The target is the iron-only hydrogenase system regulator from an Actinomycetota bacterium, possibly a single domain of it.

Target sequence: MTSKSHLTARALVLASGPDNPAAAEVVSKTLSQFVYELIELQRIDLGGRTIIALLIAHDPAHFEAIRLDLEKMGPETNLDIAILEIED

Starting nanobody (VHH), numbered sequentially along the chain: QVQLQESGGGLVQAGGSLRLSCAASGSVSGINQMGWYRQAPGKLRELVAAIARSGNTAYADSVKGRFTISRDNAKNTVYLQMNSLKAEDTAVYYCNAARHIDLEQTTYWGQGTQVTVSS

Folding the sequences together gives this model.
């Protein structure tokens, strides 16, 4: 049995909105209030929109706080933001 | 670029305490997360504890209640107070700092400091 790190939960953060150079900054600043590890980042600019996907590792206890903070920022910044827990 | 200077490792008997320190220097603006990882021979490097600039913390289950991470944001320094040390805590401890610019997380590592817990 391997010992587990407390950053054992994985989440996919998805953000999209009109092509806006500030979109990445909003997501980044929101996440930076929490301990997390960036596993993978994809960014696509298509049809005048920005689509951002981040796979992060985080403390399982922090998921709801991360979700609420991200959801709060979406309307203020014209971004559609969602977060999903990912099972290994 | 960011340089990490670790100190405080050594040899200690089981049940004892050590305090690790790690000071960041160089291009330290944008460092939002600091922490400690450890690696024992034949094992993967694992998170021990981390702390965000906000004060939000995360701990490995194996150290919860025994280790405390703290930081001094003005000094860009992170501390790990290790109490009730066990033989299983023997490892090289690496300081880690993460700078967040845009969506990127750029990580920096110290050279490691050996902690050896004897019984």
């Amino acid at each position: 049995m391997t010992s587990k790190s407390h950053l054992t939960a994985r989440a996919l953060v998805l953000a999209s909105g009109p092509d806006n150079p500030a979109a990445a900054e909003v997501v980044s600043k929101t996440l930076s209030q929490f301990v997390y590890e960036l596993i993978e980042l994809q960014r696509i600019d298509l049809g005048g929109r920005t689509i951002i996907a981040l796979l992060i590792a985080h403390d399982p206890a922090h998921f709801e706080a991360i979700r609420l903070d991200l959801e709060k920022m979406g309307p203020e910044t014209n971004l559609d933001i969602a977060i999903l827990e990912i099972e290994d | 670029q960011v340089q990490l200077q670790e100190s405080g490792g050594g040899l200690v008997q089981a049940g004892g305490s050590l305090r690790l320190s790690c000071a960041a220097s160089g291009s330290v603006s944008g460092i939002n997360q600091m922490g400690w990882y450890r690696q024992a021979p034949g094992k993967l490097r694992e998170l021990v504890a981390a702390i965000a600039r906000s004060g939000n913390t995360a701990y490995a289950d194996s150290v919860k209640g025994r280790f405390t991470i703290s930081r001094d944001n003005a000094k860009n320094t992170v501390y790990l107070q290790m109490n009730s040390l066990k033989a299983e805590d023997t490892a090289v401890y690496y300081c880690n700092a993460a700078r967040h610019i845009d969506l990127e997380q750029t990580t920096y590592w110290g050279q490691g400091t050996q902690v050896t817990v004897s019984s």

All structures and binding outcomes here are computer predictions, not measurements.

## Mutant 1: A52S, Y59D

Modeling A52S with Y59D in CDR2 appears to severely impair binding relative to the starting design, our initial baseline. In that baseline, A52 grazes target residues S32 to V35, and the Y59 backbone hydrogen-bonds to target H6. The mutant has no reliable docked structure, and either mutation could be responsible.

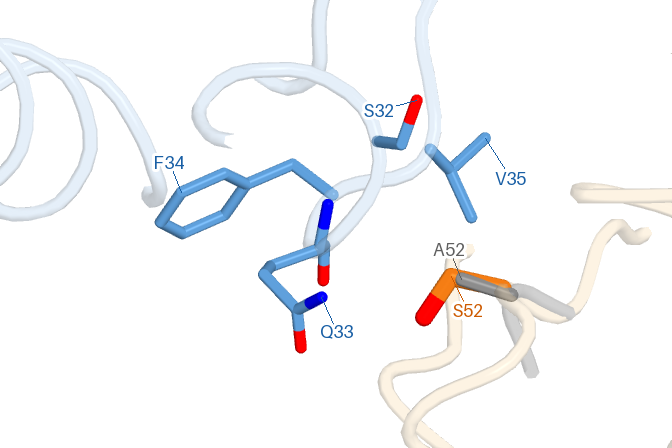
A52S overlaid on the baseline pose near target S32, Q33, F34 and V35, with the old side chain gray, the new one orange and target residues blue. In every panel, a dashed line is a polar contact in that particular model; the text follows the consensus of the predictions, so the two can differ.

## Mutant 2: N56S, Y59G

The N56S/Y59G mutant is predicted to associate far less readily than the baseline. N56 only brushes target Q33, F34 and V35. Glycine could still make the backbone bond from position 59 to target H6, but its flexibility may loosen the strand. The model finds no convincing complex to check this against.

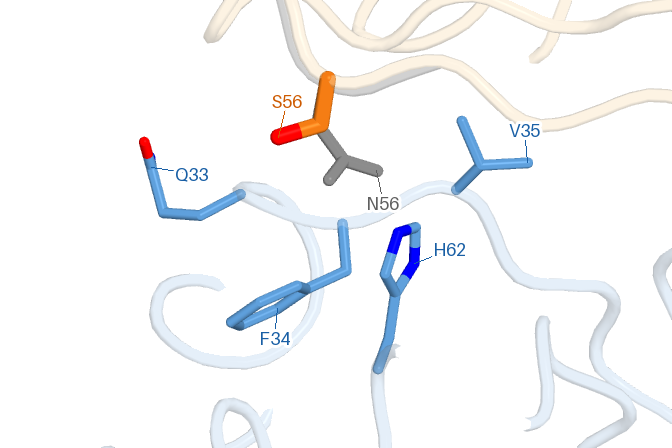
N56S overlaid on the baseline pose near target Q33, F34, V35 and H62.

## Mutant 3: L103M

Predicted binding by L103M trails the baseline by a wide margin. In CDR3, L103 nestles into a largely hydrophobic pocket formed by target A24, V27, S28, L41, I52 and L54. Methionine is also hydrophobic, yet this mutation alone leaves the binder without a dependable pose. The pocket may suit a flexible, unbranched chain poorly.

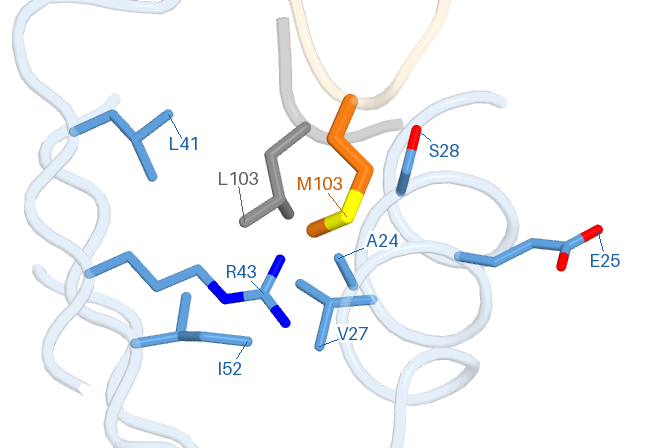
L103M overlaid on the baseline pose among target A24, V27, S28, L41 and I52.

## Mutant 4: S54L, D102F

S54L with D102F looks like a big step backward in the model. S54 in CDR2 hydrogen-bonds to the backbone of target Q33. D102 in CDR3 forms a salt bridge with target R43 and a backbone hydrogen bond to target S28. The replacements offer neither a hydroxyl nor a charge, which may be why no clear binding mode emerges.

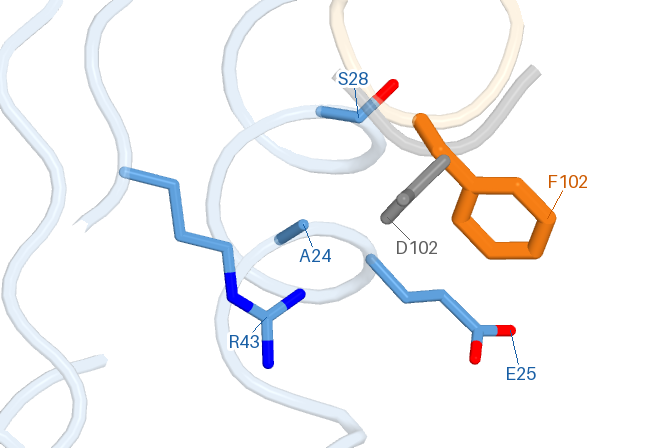
D102F beside target A24, E25, S28 and R43.

## Mutant 5: A98E, H100N

After A98E and H100N in CDR3, predicted affinity is lower. Position 98 makes no lasting target contact before or after. H100 hydrogen-bonds to target S32 and lies against S32 and Y36, whereas the smaller N100 bonds to target S28 instead.

Binder L47 and A58 gain packing on target H6, and A52 on target F34. However, binder D61 loses its bond to H6, and Q105 loses its bond to the target Y36 backbone and its packing on E37. Removing the histidine ring plausibly unsettles CDR3, though E98 could contribute indirectly.

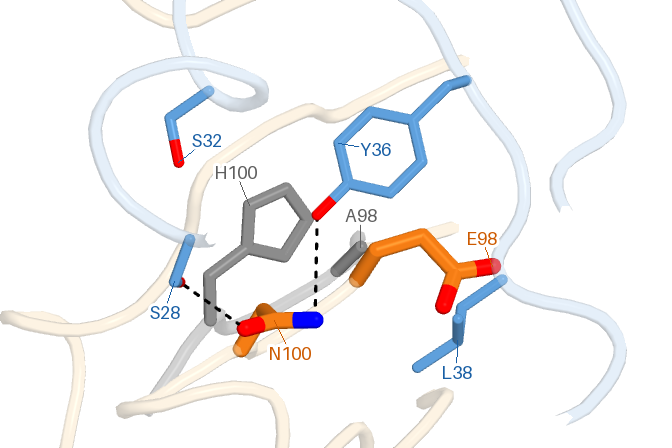
H100N and A98E, with target S28, S32, Y36 and L38.

## Mutant 6: I51V, S54I

With I51V and S54I in CDR2, interaction with the target is expected to be strongly disfavored. I51 has only glancing contact with target V35, while isoleucine at 54 lacks serine's hydroxyl for bonding to target Q33. The complex cannot be modeled reliably. Position 54 is the likelier cause, but it is not tested alone.

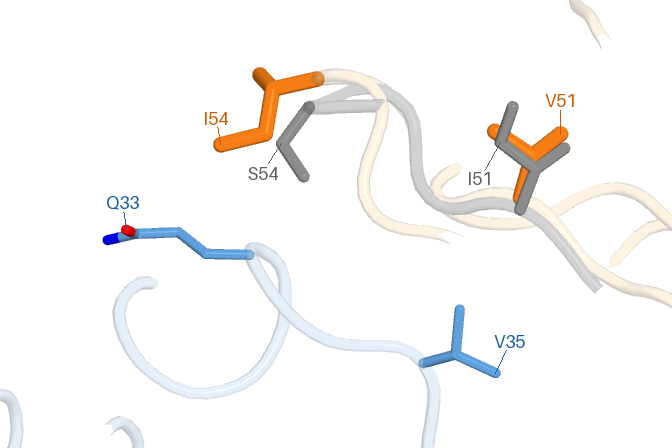
S54I and I51V near target Q33 and V35.

## Mutant 7: I51L, S54D, N56D

Modeled together, I51L, S54D and N56D appear to weaken binding sharply, and no credible pose results. Positions 51, 54 and 56 all face the target's Q33 to V35 stretch, which carries no charged side chain to pair with the new aspartates. Shielding them from water there could be costly.

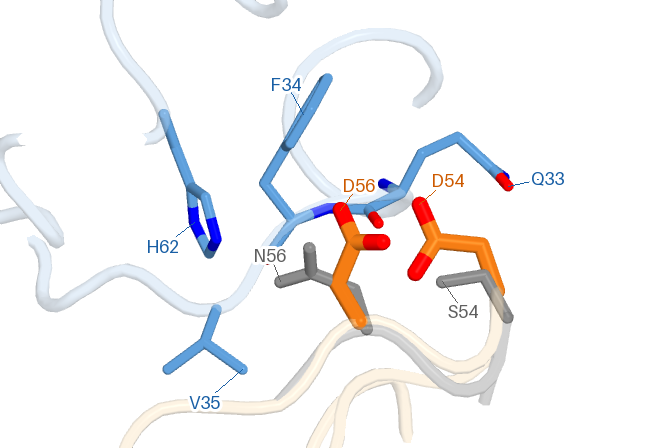
N56D and S54D overlaid on the baseline pose near target Q33, F34, V35 and H62.

## Mutant 8: D102S, T107I

The D102S/T107I mutant is computed to associate much less readily than the baseline. T107 in CDR3 has no persistent target contact, while serine at 102 cannot keep the salt bridge to target R43. As with mutant 4, docking becomes uncertain, suggesting that the negative charge matters.

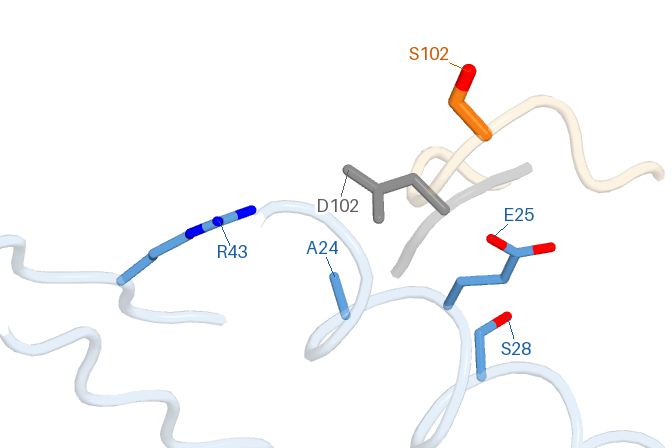
D102S overlaid on the baseline pose near target A24, E25, S28 and R43.

## Mutant 9: A58Y

Modeled binding by A58Y falls far short of the baseline. The small methyl group of A58 in CDR2 rests against target V35. A tyrosine ring probably does not fit there, and the binder no longer finds a well-defined position.

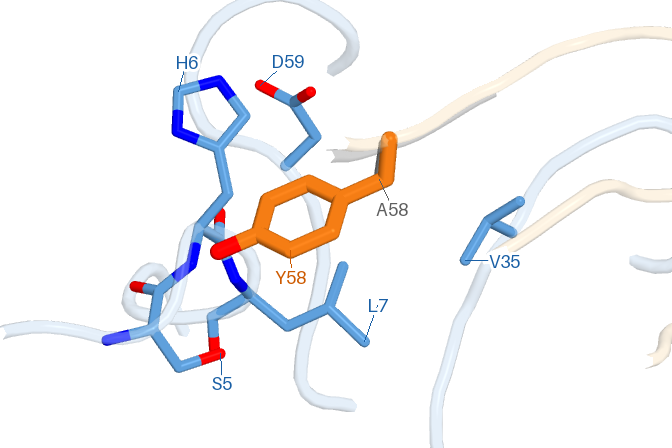
A58Y overlaid on the baseline pose near target S5, H6, L7, V35 and D59.

## Mutant 10: T57Y

T57Y looks like an improvement in the model and becomes the baseline. T57 in CDR2 only skims target V35 and H62, whereas Y57 hydrogen-bonds to H62 through its backbone. Neighboring A58 shifts its packing from target V35 to D59. Since the new bond does not use the ring, tyrosine may help by repositioning the strand.

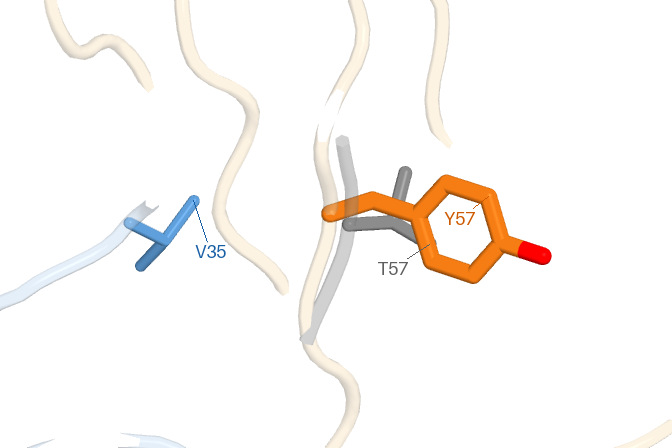
T57Y near target V35.

## Mutant 11: N56R, Y57Q, L103F

After N56R, Y57Q and L103F, computed affinity is much lower. In the baseline, N56 lies against target F34 and hydrogen-bonds to H62 and the V35 backbone, a snug site that arginine may overfill. The mutant also removes the new tyrosine and enlarges the pocket residue at 103. With no trustworthy structure, these effects cannot be separated.

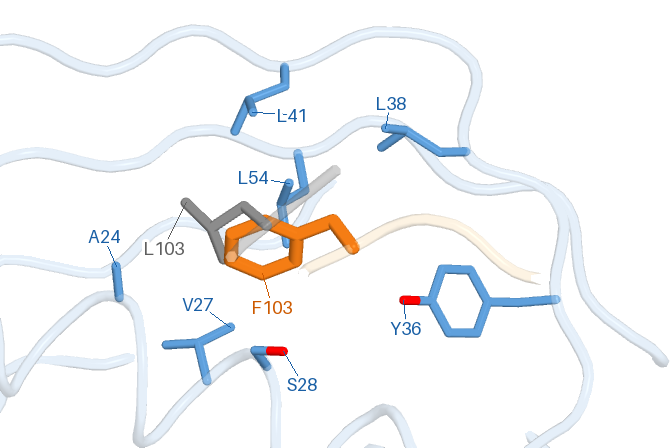
L103F among target A24, V27, S28, Y36, L38, L41 and L54.

## Mutant 12: A58S, Y59L, L103F

With A58S, Y59L and L103F, interaction is predicted to be favored, and all three carry forward. S58 stays small, adds hydrogen bonds to target H6 and D59, and packs against both V35 and D59. L59 just reaches target H6, where Y59 no longer has a stable contact. F103 touches the same pocket residues as leucine, so phenylalanine alone is unlikely to explain mutant 11.

Elsewhere, binder L47 gains contact with target S5, N56 moves its backbone partner from target V35 to Q33, and H100 lets go of target S32. The serine's bonds are a plausible source of the gain, but no mutation is isolated.

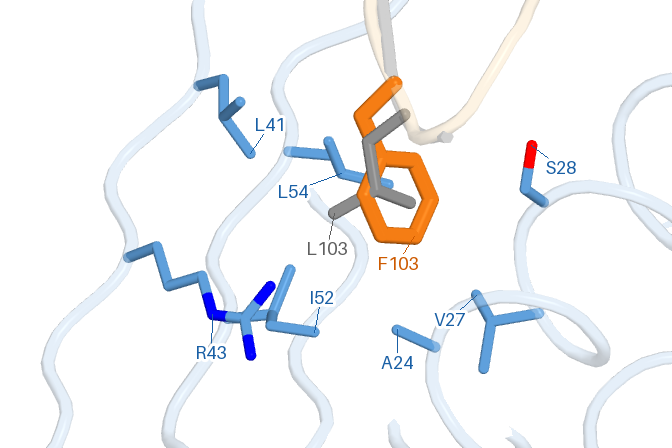
L103F among target A24, V27, S28, L41, R43, I52 and L54.

## Mutant 13: A52V, S58N, L59I

In the model, A52V, S58N and L59I appear to impair binding heavily, leaving no secure pose. A52 now sits against target F34, where valine may be crowded. Asparagine at 58 may be too long to reproduce serine's bonds to target H6 and D59. Position 59 has little contact to lose.

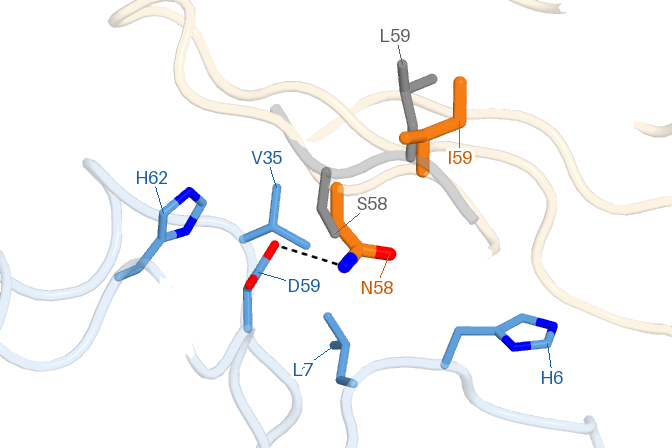
S58N and L59I near target H6, L7, V35, D59 and H62.

## Mutant 14: A52E, S58R

The A52E/S58R mutant is expected to associate far less readily than the baseline. Glutamate puts a charge beside hydrophobic target F34. Arginine could in principle pair with target D59, but is much larger than the serine it replaces. No convincing complex forms, consistent with tight space at both sites.

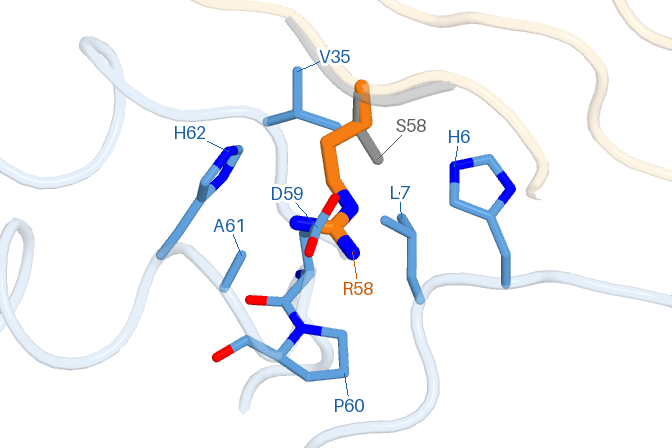
S58R overlaid on the baseline pose near target H6, L7, V35, D59 and H62.

## Mutant 15: Y57N, S58Y, Q105R

Predicted binding by Y57N/S58Y/Q105R lags far behind the baseline, and its placement is unresolved. The mutant drops the tyrosine at 57 and puts one at 58, where it was already unfavorable alone. It also replaces Q105 in CDR3, which lies along target E37 and L38 and bonds to the L38 backbone. Any of these could contribute.

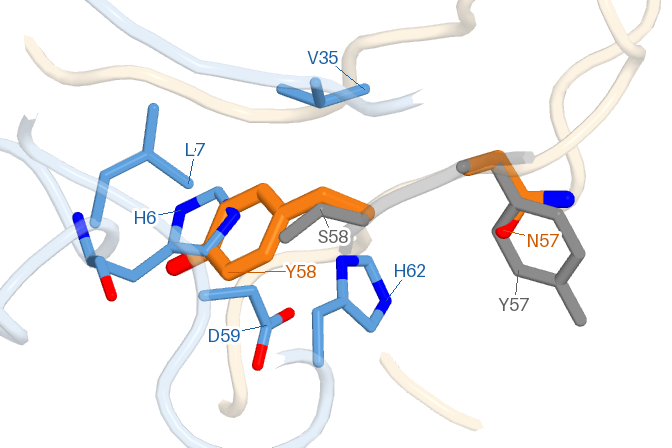
S58Y and Y57N overlaid on the baseline pose near target H6, L7, V35, D59 and H62.

## Mutant 16: R53I, N56I

R53I with N56I looks like a step forward in the model, and both mutations are kept. R53 in CDR2 makes no consistent target contact, while I53 lightly touches target S32 and Q33. Position 56 trades a bond to the target Q33 backbone for packing against F34, a natural partner for isoleucine.

Binder H100 regains its bond and packing with target S32, and E104 gains contact with target L41, although S58 leaves target V35. Better hydrophobic packing may explain the gain, but the credit cannot be divided between the mutations.

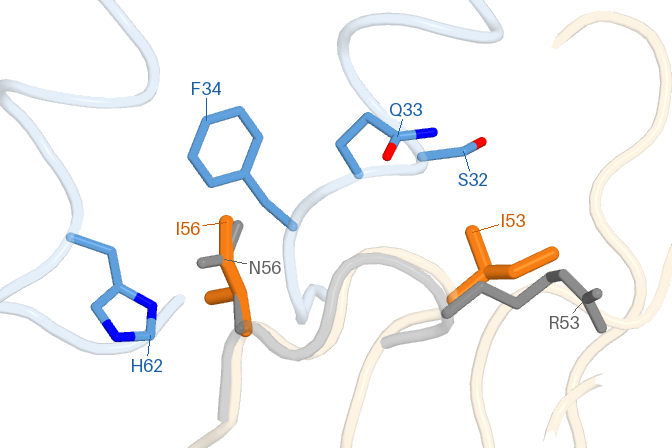
N56I and R53I near target S32, Q33, F34 and H62.

## What the target wants

Mutant 16 is the best design overall. It carries R53I, N56I, T57Y, A58S, Y59L and L103F, has a confidently modeled interface, and is predicted to bind far better than the start.

Final sequence: QVQLQESGGGLVQAGGSLRLSCAASGSVSGINQMGWYRQAPGKLRELVAAIAISGIYSLADSVKGRFTISRDNAKNTVYLQMNSLKAEDTAVYYCNAARHIDFEQTTYWGQGTQVTVSS

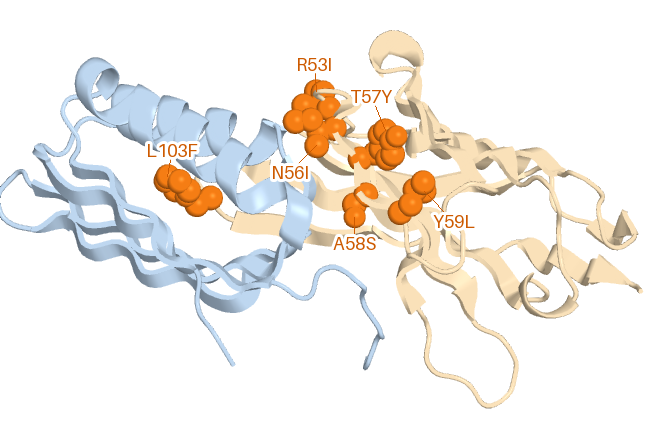
The final complex, with the target pale blue, the binder pale orange and side chains that differ from the start as orange spheres.

In CDR3, the predictions favor leucine or phenylalanine at 103, in the target's pocket around V27, L41, I52 and L54. Around it, they favor keeping acidic D102 opposite target R43, H100 against target S32 and Y36, and Q105 bonded to the target backbone at Y36 and L38.

In CDR2, they favor small residues at 52, 54 and 58: alanine against target F34, serine bonded to target Q33, and serine between target H6 and D59. Larger side chains fit at 53, 56 and 57, with I56 covering target F34 and Y57 bonding through its backbone to target H62.

The unmutated CDR1 and framework complete the modeled interface. Binder N32 and Q33 meet target S32, V35 and Y36, Y37 bonds to target E37, and L44 to L47 lie along the target's N-terminus.

The clearest things to avoid are methionine at 103 and tyrosine at 58, each unfavorable on its own. The predictions also argue against replacing S54, D102 or H100, enlarging A52, or adding charge along the target's Q33 to V35 stretch, though that evidence comes only from combined mutations.